The target is a thioesterase from Nitrospirillum amazonense, possibly a single domain of the protein: MPFETTTQVRFAHIDAAGIVFYPRYFEMLNAAVEDWCAQALGQDFRTLHLHHRIGVPTVKLDVEFVSPSELGDVLTISISPREVGRSSCHLHVVFSGDDRVRLQANVVLVCMDLQTRRATPWPQDMRSSILEGIVHAV

The starting design is a minibinder of 65 residues: SEIRELERRIAEEARRYFERKLFRELGMDVSDVLGISAQAWRNENGRIRLIVRIYDKDGRLLAEI

Predicted structure:
Amino acid sequence: MPFETTTQVRFAHIDAAGIVFYPRYFEMLNAAVEDWCAQALGQDFRTLHLHHRIGVPTVKLDVEFVSPSELGDVLTISISPREVGRSSCHLHVVFSGDDRVRLQANVVLVCMDLQTRRATPWPQDMRSSILEGIVHAV
Amino acid sequence: SEIRELERRIAEEARRYFERKLFRELGMDVSDVLGISAQAWRNENGRIRLIVRIYDKDGRLLAEI
Repeated sequence: MPFETTTQVRFAHIDAAGIVFYPRYFEMLNAAVEDWCAQALGQDFRTLHLHHRIGVPTVKLDVEFVSPSELGDVLTISISPREVGRSSCHLHVVFSGDDRVRLQANVVLVCMDLQTRRATPWPQDMRSSILEGIVHAV
Repeated sequence: SEIRELERRIAEEARRYFERKLFRELGMDVSDVLGISAQAWRNENGRIRLIVRIYDKDGRLLAEI
């Protein structure tokens, strides 16, 4: 089963046309990735940054905007890992609500050493957890 | 036209957002990375697609190092 979390469209997300301005989805996406790391991988961003000195930046984002979202919509954000490399992870992300896809995205994350600012191998337990999510994606 | 203006605005906002995010999260700015590209367009089914890529100082995608 993919990881899922929910968020609600708020006035701060809405443009003059009354729908979410597409770049406002990025904060929702980033929060969901942080939640995925904490809840599915067992590693919150505070622990990664402070104890392991690891960042997990997004380095590529490919988004298709499918249908609009409006003020007060409740969105379910699903995250499905598709591939994990030594220092990278490819995620498929879907925002949905009221049985309609709002956007879908392919996201590439990199495991990065905060001191060198270079890609570094995933900690073994994180990599294993990502792999478990790939194997169980059916 | 407003259609092309929307795509341009989406791409520019995306580029700025990820620039700020790199600084906030990693302490990196444009002097630490070669650049951030963001492109938005309408595909054949009329939906807007956006691609953002972050490149390192050597001109390679950060994900490929």

The site combines a helical face, bearing the target's Y22, P23, F26, E27 and N30, with an exposed strand edge running from V59 to F65. Loops add F21, P57, M112 and R117. The binder lays its first helix against the helical face and pairs its second strand with the edge through backbone hydrogen bonds.

Every structure and binding outcome described here comes from computation, with no experimental measurement behind it. Substitutions are always in the binder, and each candidate is compared with the baseline, the best design up to that point.

The first candidate combines Y17F and E25Y. Y17 rests on the target's F26 and N30 and hydrogen-bonds to E27 and N30, while E25 lies near the like-charged E34. Predicted affinity is lower. F17 keeps the packing without the hydrogen bonds. Y25 reaches the target's H49, G55, V56, P57 and L114, but the binder's G27 loses its backbone hydrogen bond to R117. The lost polar bonds may outweigh the added surface.

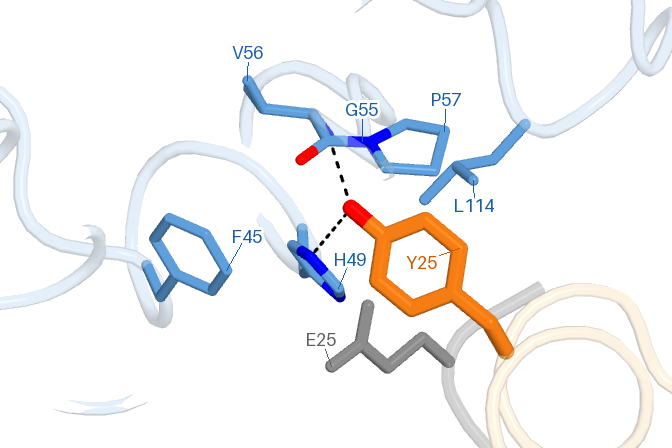
E25Y is shown near the target's H49, P57 and L114, with the old side chain gray, the new one orange and target residues blue. Each close-up shows one of several predicted models, with close polar atoms joined by dashes; the text follows the consensus of the predictions, so the two can differ.

A14H and L62M alter an alanine lying against the target's F26 and a leucine touching V59 and M112. The modelled interaction gets much weaker, and no reliable complex emerges. Histidine may be too large for the space beside F26, though the methionine could also contribute.

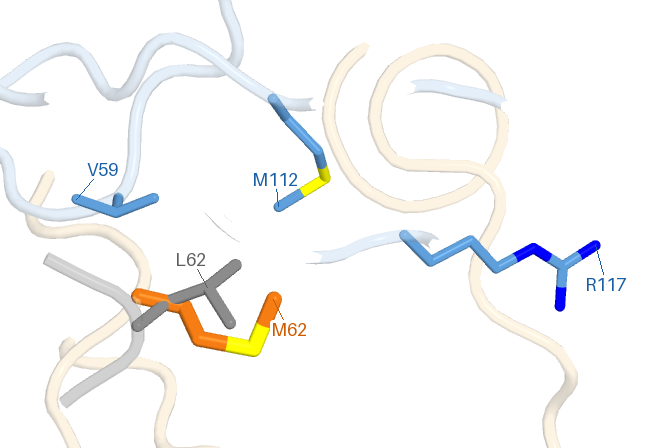
L62M is overlaid on the baseline pose beside the target's V59, M112 and R117.

I10V shortens a side chain that meets the target's Y22 and P23. Its partner, R47K, replaces an arginine that lies along V66 and forms a salt bridge with E64. Predicted affinity falls sharply, leaving the binder's placement uncertain. Both changes look conservative, yet one removes a methyl group and the other a flat group capable of several hydrogen bonds.

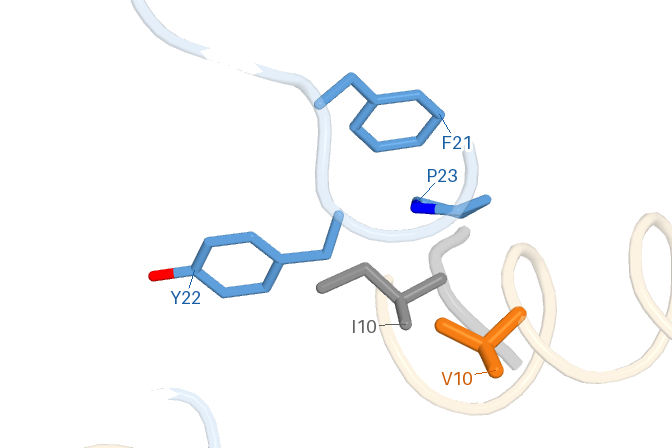
I10V is superimposed on the baseline near the target's F21, Y22 and P23.

I10V returns with Y17I and R47S, affecting contacts with the target's Y22 and P23, its F26, E27 and N30, and its E64 and V66, respectively. This candidate is predicted to bind far worse. V10 retains its partners, but I17 touches only P23, and S47 trades the salt bridge for a hydrogen bond while losing V66. A short, branched side chain at 17 seems a poor match for the surface the ring covers.

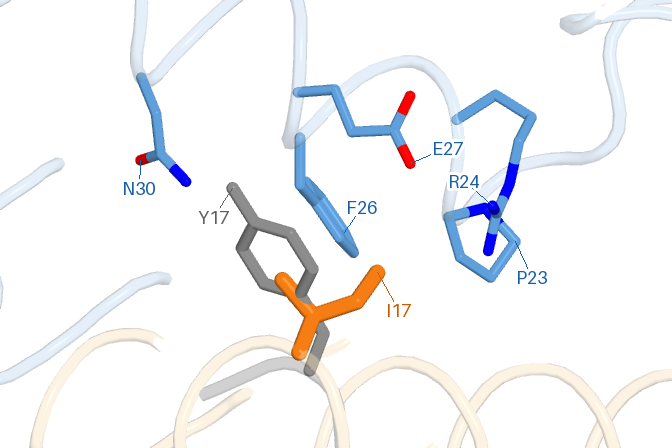
Y17I appears with the target's P23, F26, E27 and N30.

Y17A removes the ring lying on the target's F26 and N30, while L62F adds one next to V59 and M112. The pair is much less likely to bind, by the model, which finds no convincing arrangement. Alanine would leave much of the helical face uncovered, a plausible cause that cannot be separated from L62F.

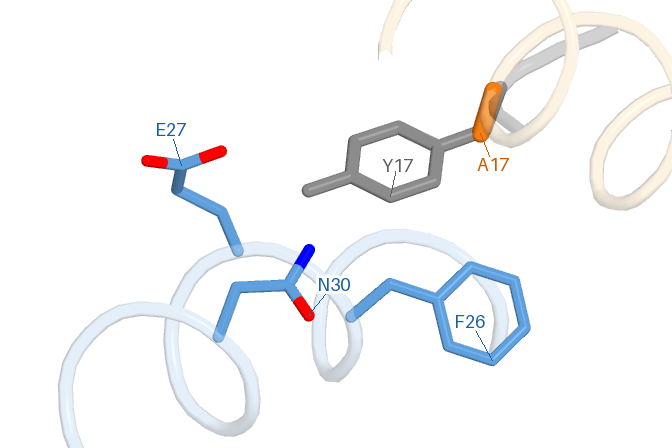
Y17A is placed on the baseline pose by the target's F26, E27 and N30.

The next candidate carries E13I, F18L and V52D. E13 touches the target's F21 and P23, F18 nestles against F26, T58 and L61, and V52 pairs its backbone with L61. Predicted affinity is far lower, with no dependable binding geometry. Leucine offers less surface than phenylalanine, and aspartate is a poor strand former that would put charge near hydrophobic residues.

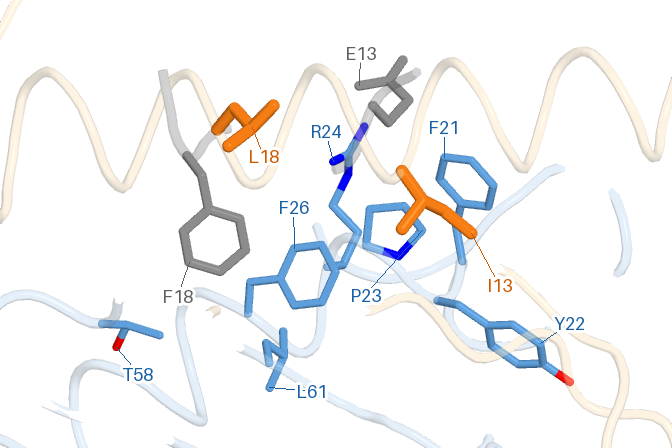
F18L and E13I are overlaid on the baseline among the target's F21, P23, F26, T58 and L61.

E13Y, L26F and L62Y put aromatic rings at positions facing the target's F21 and P23, P57 and M112, and V59 and M112, respectively. Predicted affinity is about the same, so the baseline stands. Y13 keeps the same partners, F26 of the binder spreads over the target's H49, G55 to P57 and L114, and Y62 adds V110. Meanwhile the binder's R9 loses the target's F21, and I10 loses P23, so gains and losses may cancel.

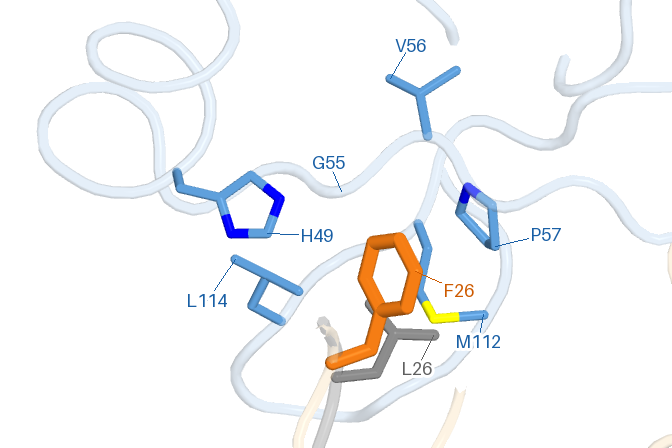
L26F is drawn with the target's H49, P57, M112 and L114.

L6F, I54V and L62V come next. L6 only grazes the target's F21, I54 both packs against V59 and pairs with its backbone, and L62 touches V59 and M112. The modelled interaction becomes far weaker, and the complex is poorly defined. Trimming two neighbors of V59 at once could loosen that corner, but the new ring at 6 is also a possible cause.

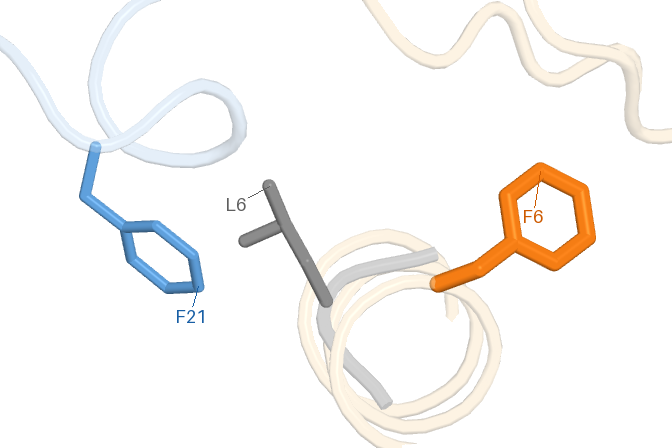
L6F is superimposed on the baseline next to the target's F21.

E25V, G27Q and D32V replace the glutamate near the target's E34, the glycine whose backbone bonds to R117, and an aspartate with no consistent partner. Predicted affinity falls steeply. Neither valine finds a lasting contact, and Q27 merely brushes R117. Glycine may permit a turn between the helices that glutamine handles poorly. Contacts from the binder's R9 to F21 and I10 to P23 also disappear.

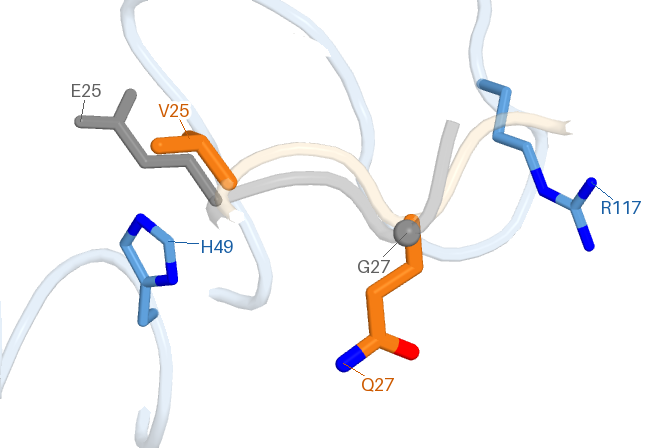
G27Q and E25V are shown with the target's H49 and R117.

Along the paired strand, I51M changes a residue touching the target's D62, and R53T removes a positive charge close to K60. The modelled interaction is essentially unchanged, and neither substitution is kept. M51 still meets D62, while T53 makes only glancing contact with V59 and K60. The binder's R60 gains the target's R118 and A119, and L62 loses M112. Relieving the repulsion brings no evident net benefit in this combination.

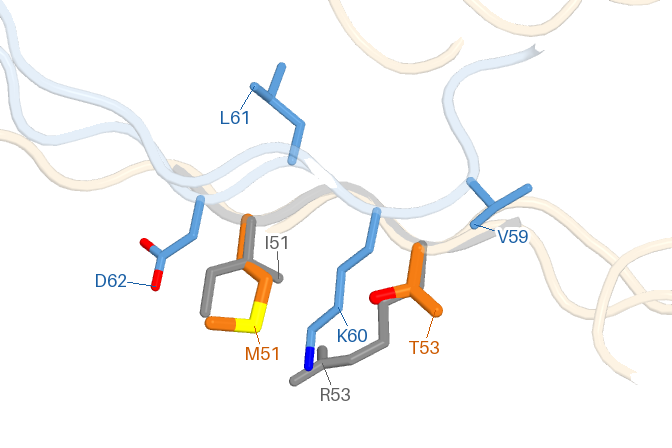
I51M and R53T face the target's strand from V59 to D62.

A14R, L26I and I65N alter the alanine against the target's F26, the leucine on P57 and M112, and an isoleucine at the fringe of A119. The candidate is predicted to bind much worse and cannot be placed with confidence. As with histidine, a large residue at 14 may keep the helix from settling against the target's F26, although neither is tested alone.

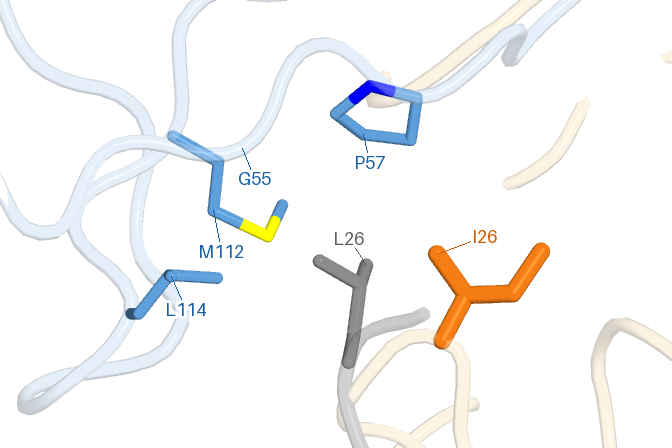
L26I is laid on the baseline pose near the target's P57, M112 and L114.

R9Y, L26M and L50Y affect residues that touch, in turn, the target's F21, its P57 and M112, and its F26. L50 also pairs with the backbone of V63. Predicted affinity drops a long way, and no trustworthy complex results. Tyrosine at 50 would bring bulk and a hydroxyl into a nonpolar patch, which may be costly.

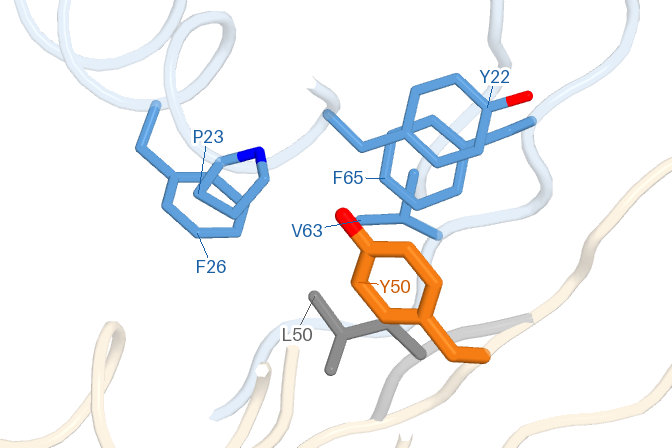
L50Y is overlaid on the baseline beside the target's Y22, F26, V63 and F65.

Y17N replaces the ring on the target's F26 and N30 with a small amide, and R49M removes a salt bridge to D62. Binding is far less likely, by the model, and the binder's position is unresolved. Asparagine can form hydrogen bonds but probably cannot match the ring's reach or packing, and methionine cannot supply the missing charge.

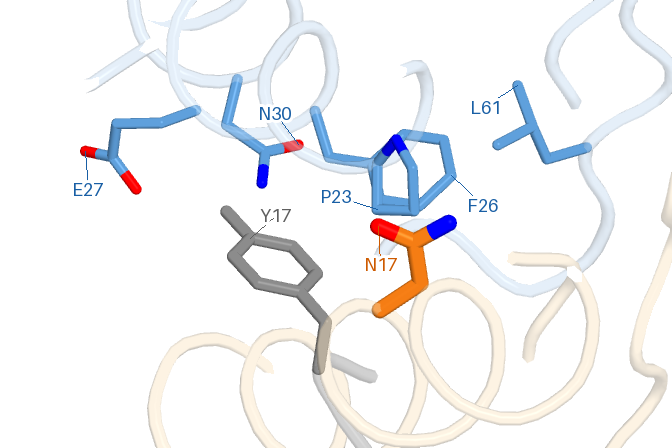
Y17N is superimposed on the baseline with the target's F26, E27 and N30.

I10F, L50F and A63P change residues lying on the target's Y22 and P23, on F26, and on V59, respectively. The modelled interaction gets weaker. F10 adds the target's F26 and F65, F50 adds packing on V63, and P63 shifts to V110, M112 and A119. However, the binder's R9, F18 and L62 lose F21, T58 and M112, respectively. The added bulk may displace neighbors that already fit.

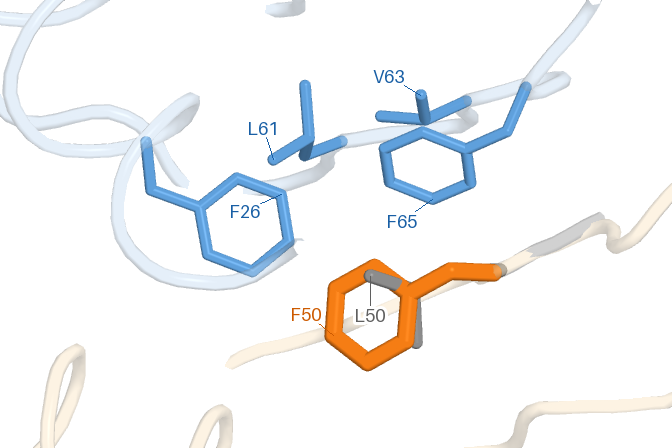
L50F is shown among the target's F26, L61, V63 and F65.

I10Y, E13R and I48L surround one end of the site. I10 meets the target's Y22 and P23, E13 meets F21 and P23, and I48 touches Y22 while pairing with F65. Predicted affinity is much lower, with no credible pose. Tyrosine may crowd this corner, and arginine at 13 would bring a like charge toward the target's R24.

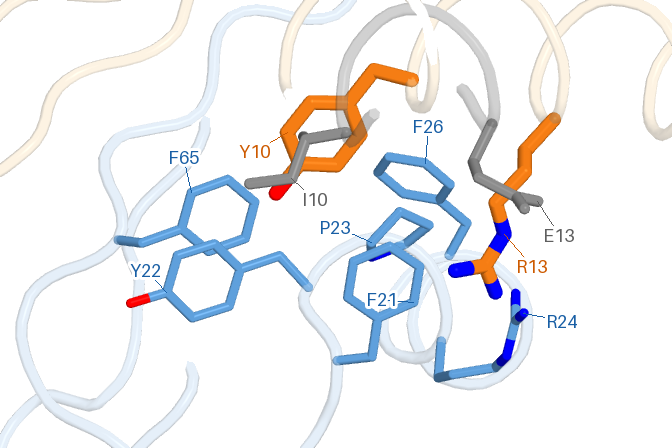
I10Y and E13R are placed on the baseline pose near the target's F21, Y22, P23 and R24.

K21E and R53E reverse two charges, one on a residue touching the target's N30 and one close to K60. Predicted affinity rises, and this candidate becomes the baseline. E21 hardly reaches N30, but E53 packs against K60 and forms a salt bridge with it. The binder's E25 also gains a hydrogen bond to H49, while L62 loses M112. Turning repulsion into attraction is a likely reason, consistent with the lack of gain when 53 is uncharged, though K21E may share the credit.

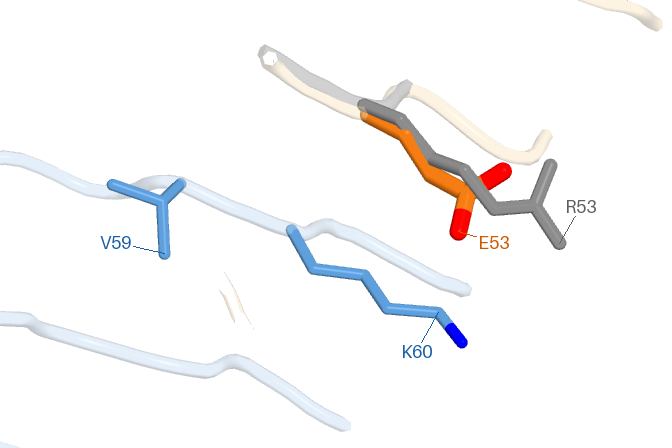
R53E is drawn opposite the target's V59 and K60.

On this baseline come Y17F, V33R and I54V. Y17 now packs on the target's F26 and E27 and hydrogen-bonds to N30, V33 has no regular partner, and I54 lies against V59. The candidate is predicted to bind better, and all three substitutions carry forward. F17 covers F26, E27 and N30, V54 preserves both packing and backbone pairing with V59, and R33 adds a hydrogen bond to the backbone of R117. That bond may explain the gain. Y17F and I54V each appeared earlier in a poorer candidate, so their value is hard to separate from their companions.

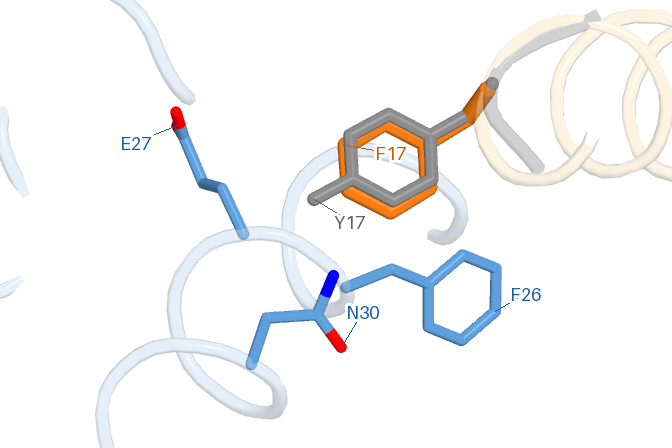
Y17F appears against the target's F26, E27 and N30.

F18Y, R47H and I65Q modify the ring on the target's F26, T58 and L61, the arginine along E64 and V66, and a terminal residue with no stable contact. Predicted affinity holds about level, so the baseline remains. Y18 keeps the same partners, H47 hydrogen-bonds to E64 and adds F65, and Q65 stays uninvolved. Lost contacts from the binder's R9 and I10 to the target's F21, and from I10 to P23, may offset any gain.

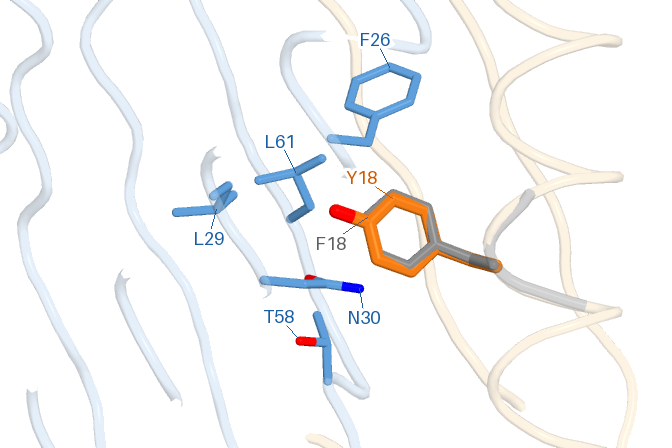
F18Y is shown with the target's F26, N30, T58 and L61.

The best design overall carries Y17F, K21E, V33R, R53E and I54V, and has a confidently modelled interface with higher predicted affinity than the start: SEIRELERRIAEEARRFFERELFRELGMDVSDRLGISAQAWRNENGRIRLIVEVYDKDGRLLAEI

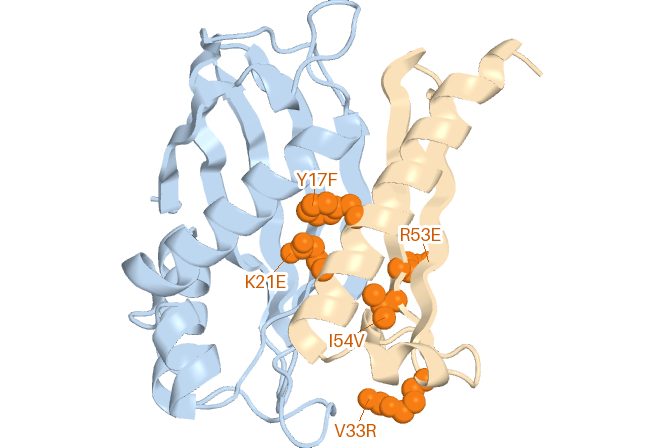
The final complex has the target in pale blue and the binder in pale orange, with side chains that differ from the start as orange spheres.

For this target, the predictions favor a close-fitting hydrophobic center beside a paired strand. The target's F26 is surrounded by a small residue at binder position 14, aromatic rings at 17 and 18, and leucine at 50, while isoleucines at 10 and 48 cover Y22. The ring at 17 appears to matter more than its hydroxyl. Binder positions 48, 50, 52 and 54 pair with the target's F65, V63, L61 and V59, and suit nonpolar residues compatible with a strand.

Around this center, the predictions favor complementary polar groups: the binder's E53 opposite K60, R49 opposite D62, E13 opposite R24, E25 beside H49, and D29 and R33 reaching the side chain and backbone of R117, respectively. They argue against bulk at 14, loss of the ring at 17 or 18, resizing 10 or 50, charge at 52 and replacing glycine at 27. Because every substitution is tested in combination, these preferences remain inferences, but extra contacts from larger side chains repeatedly fail to raise predicted affinity when existing contacts are lost.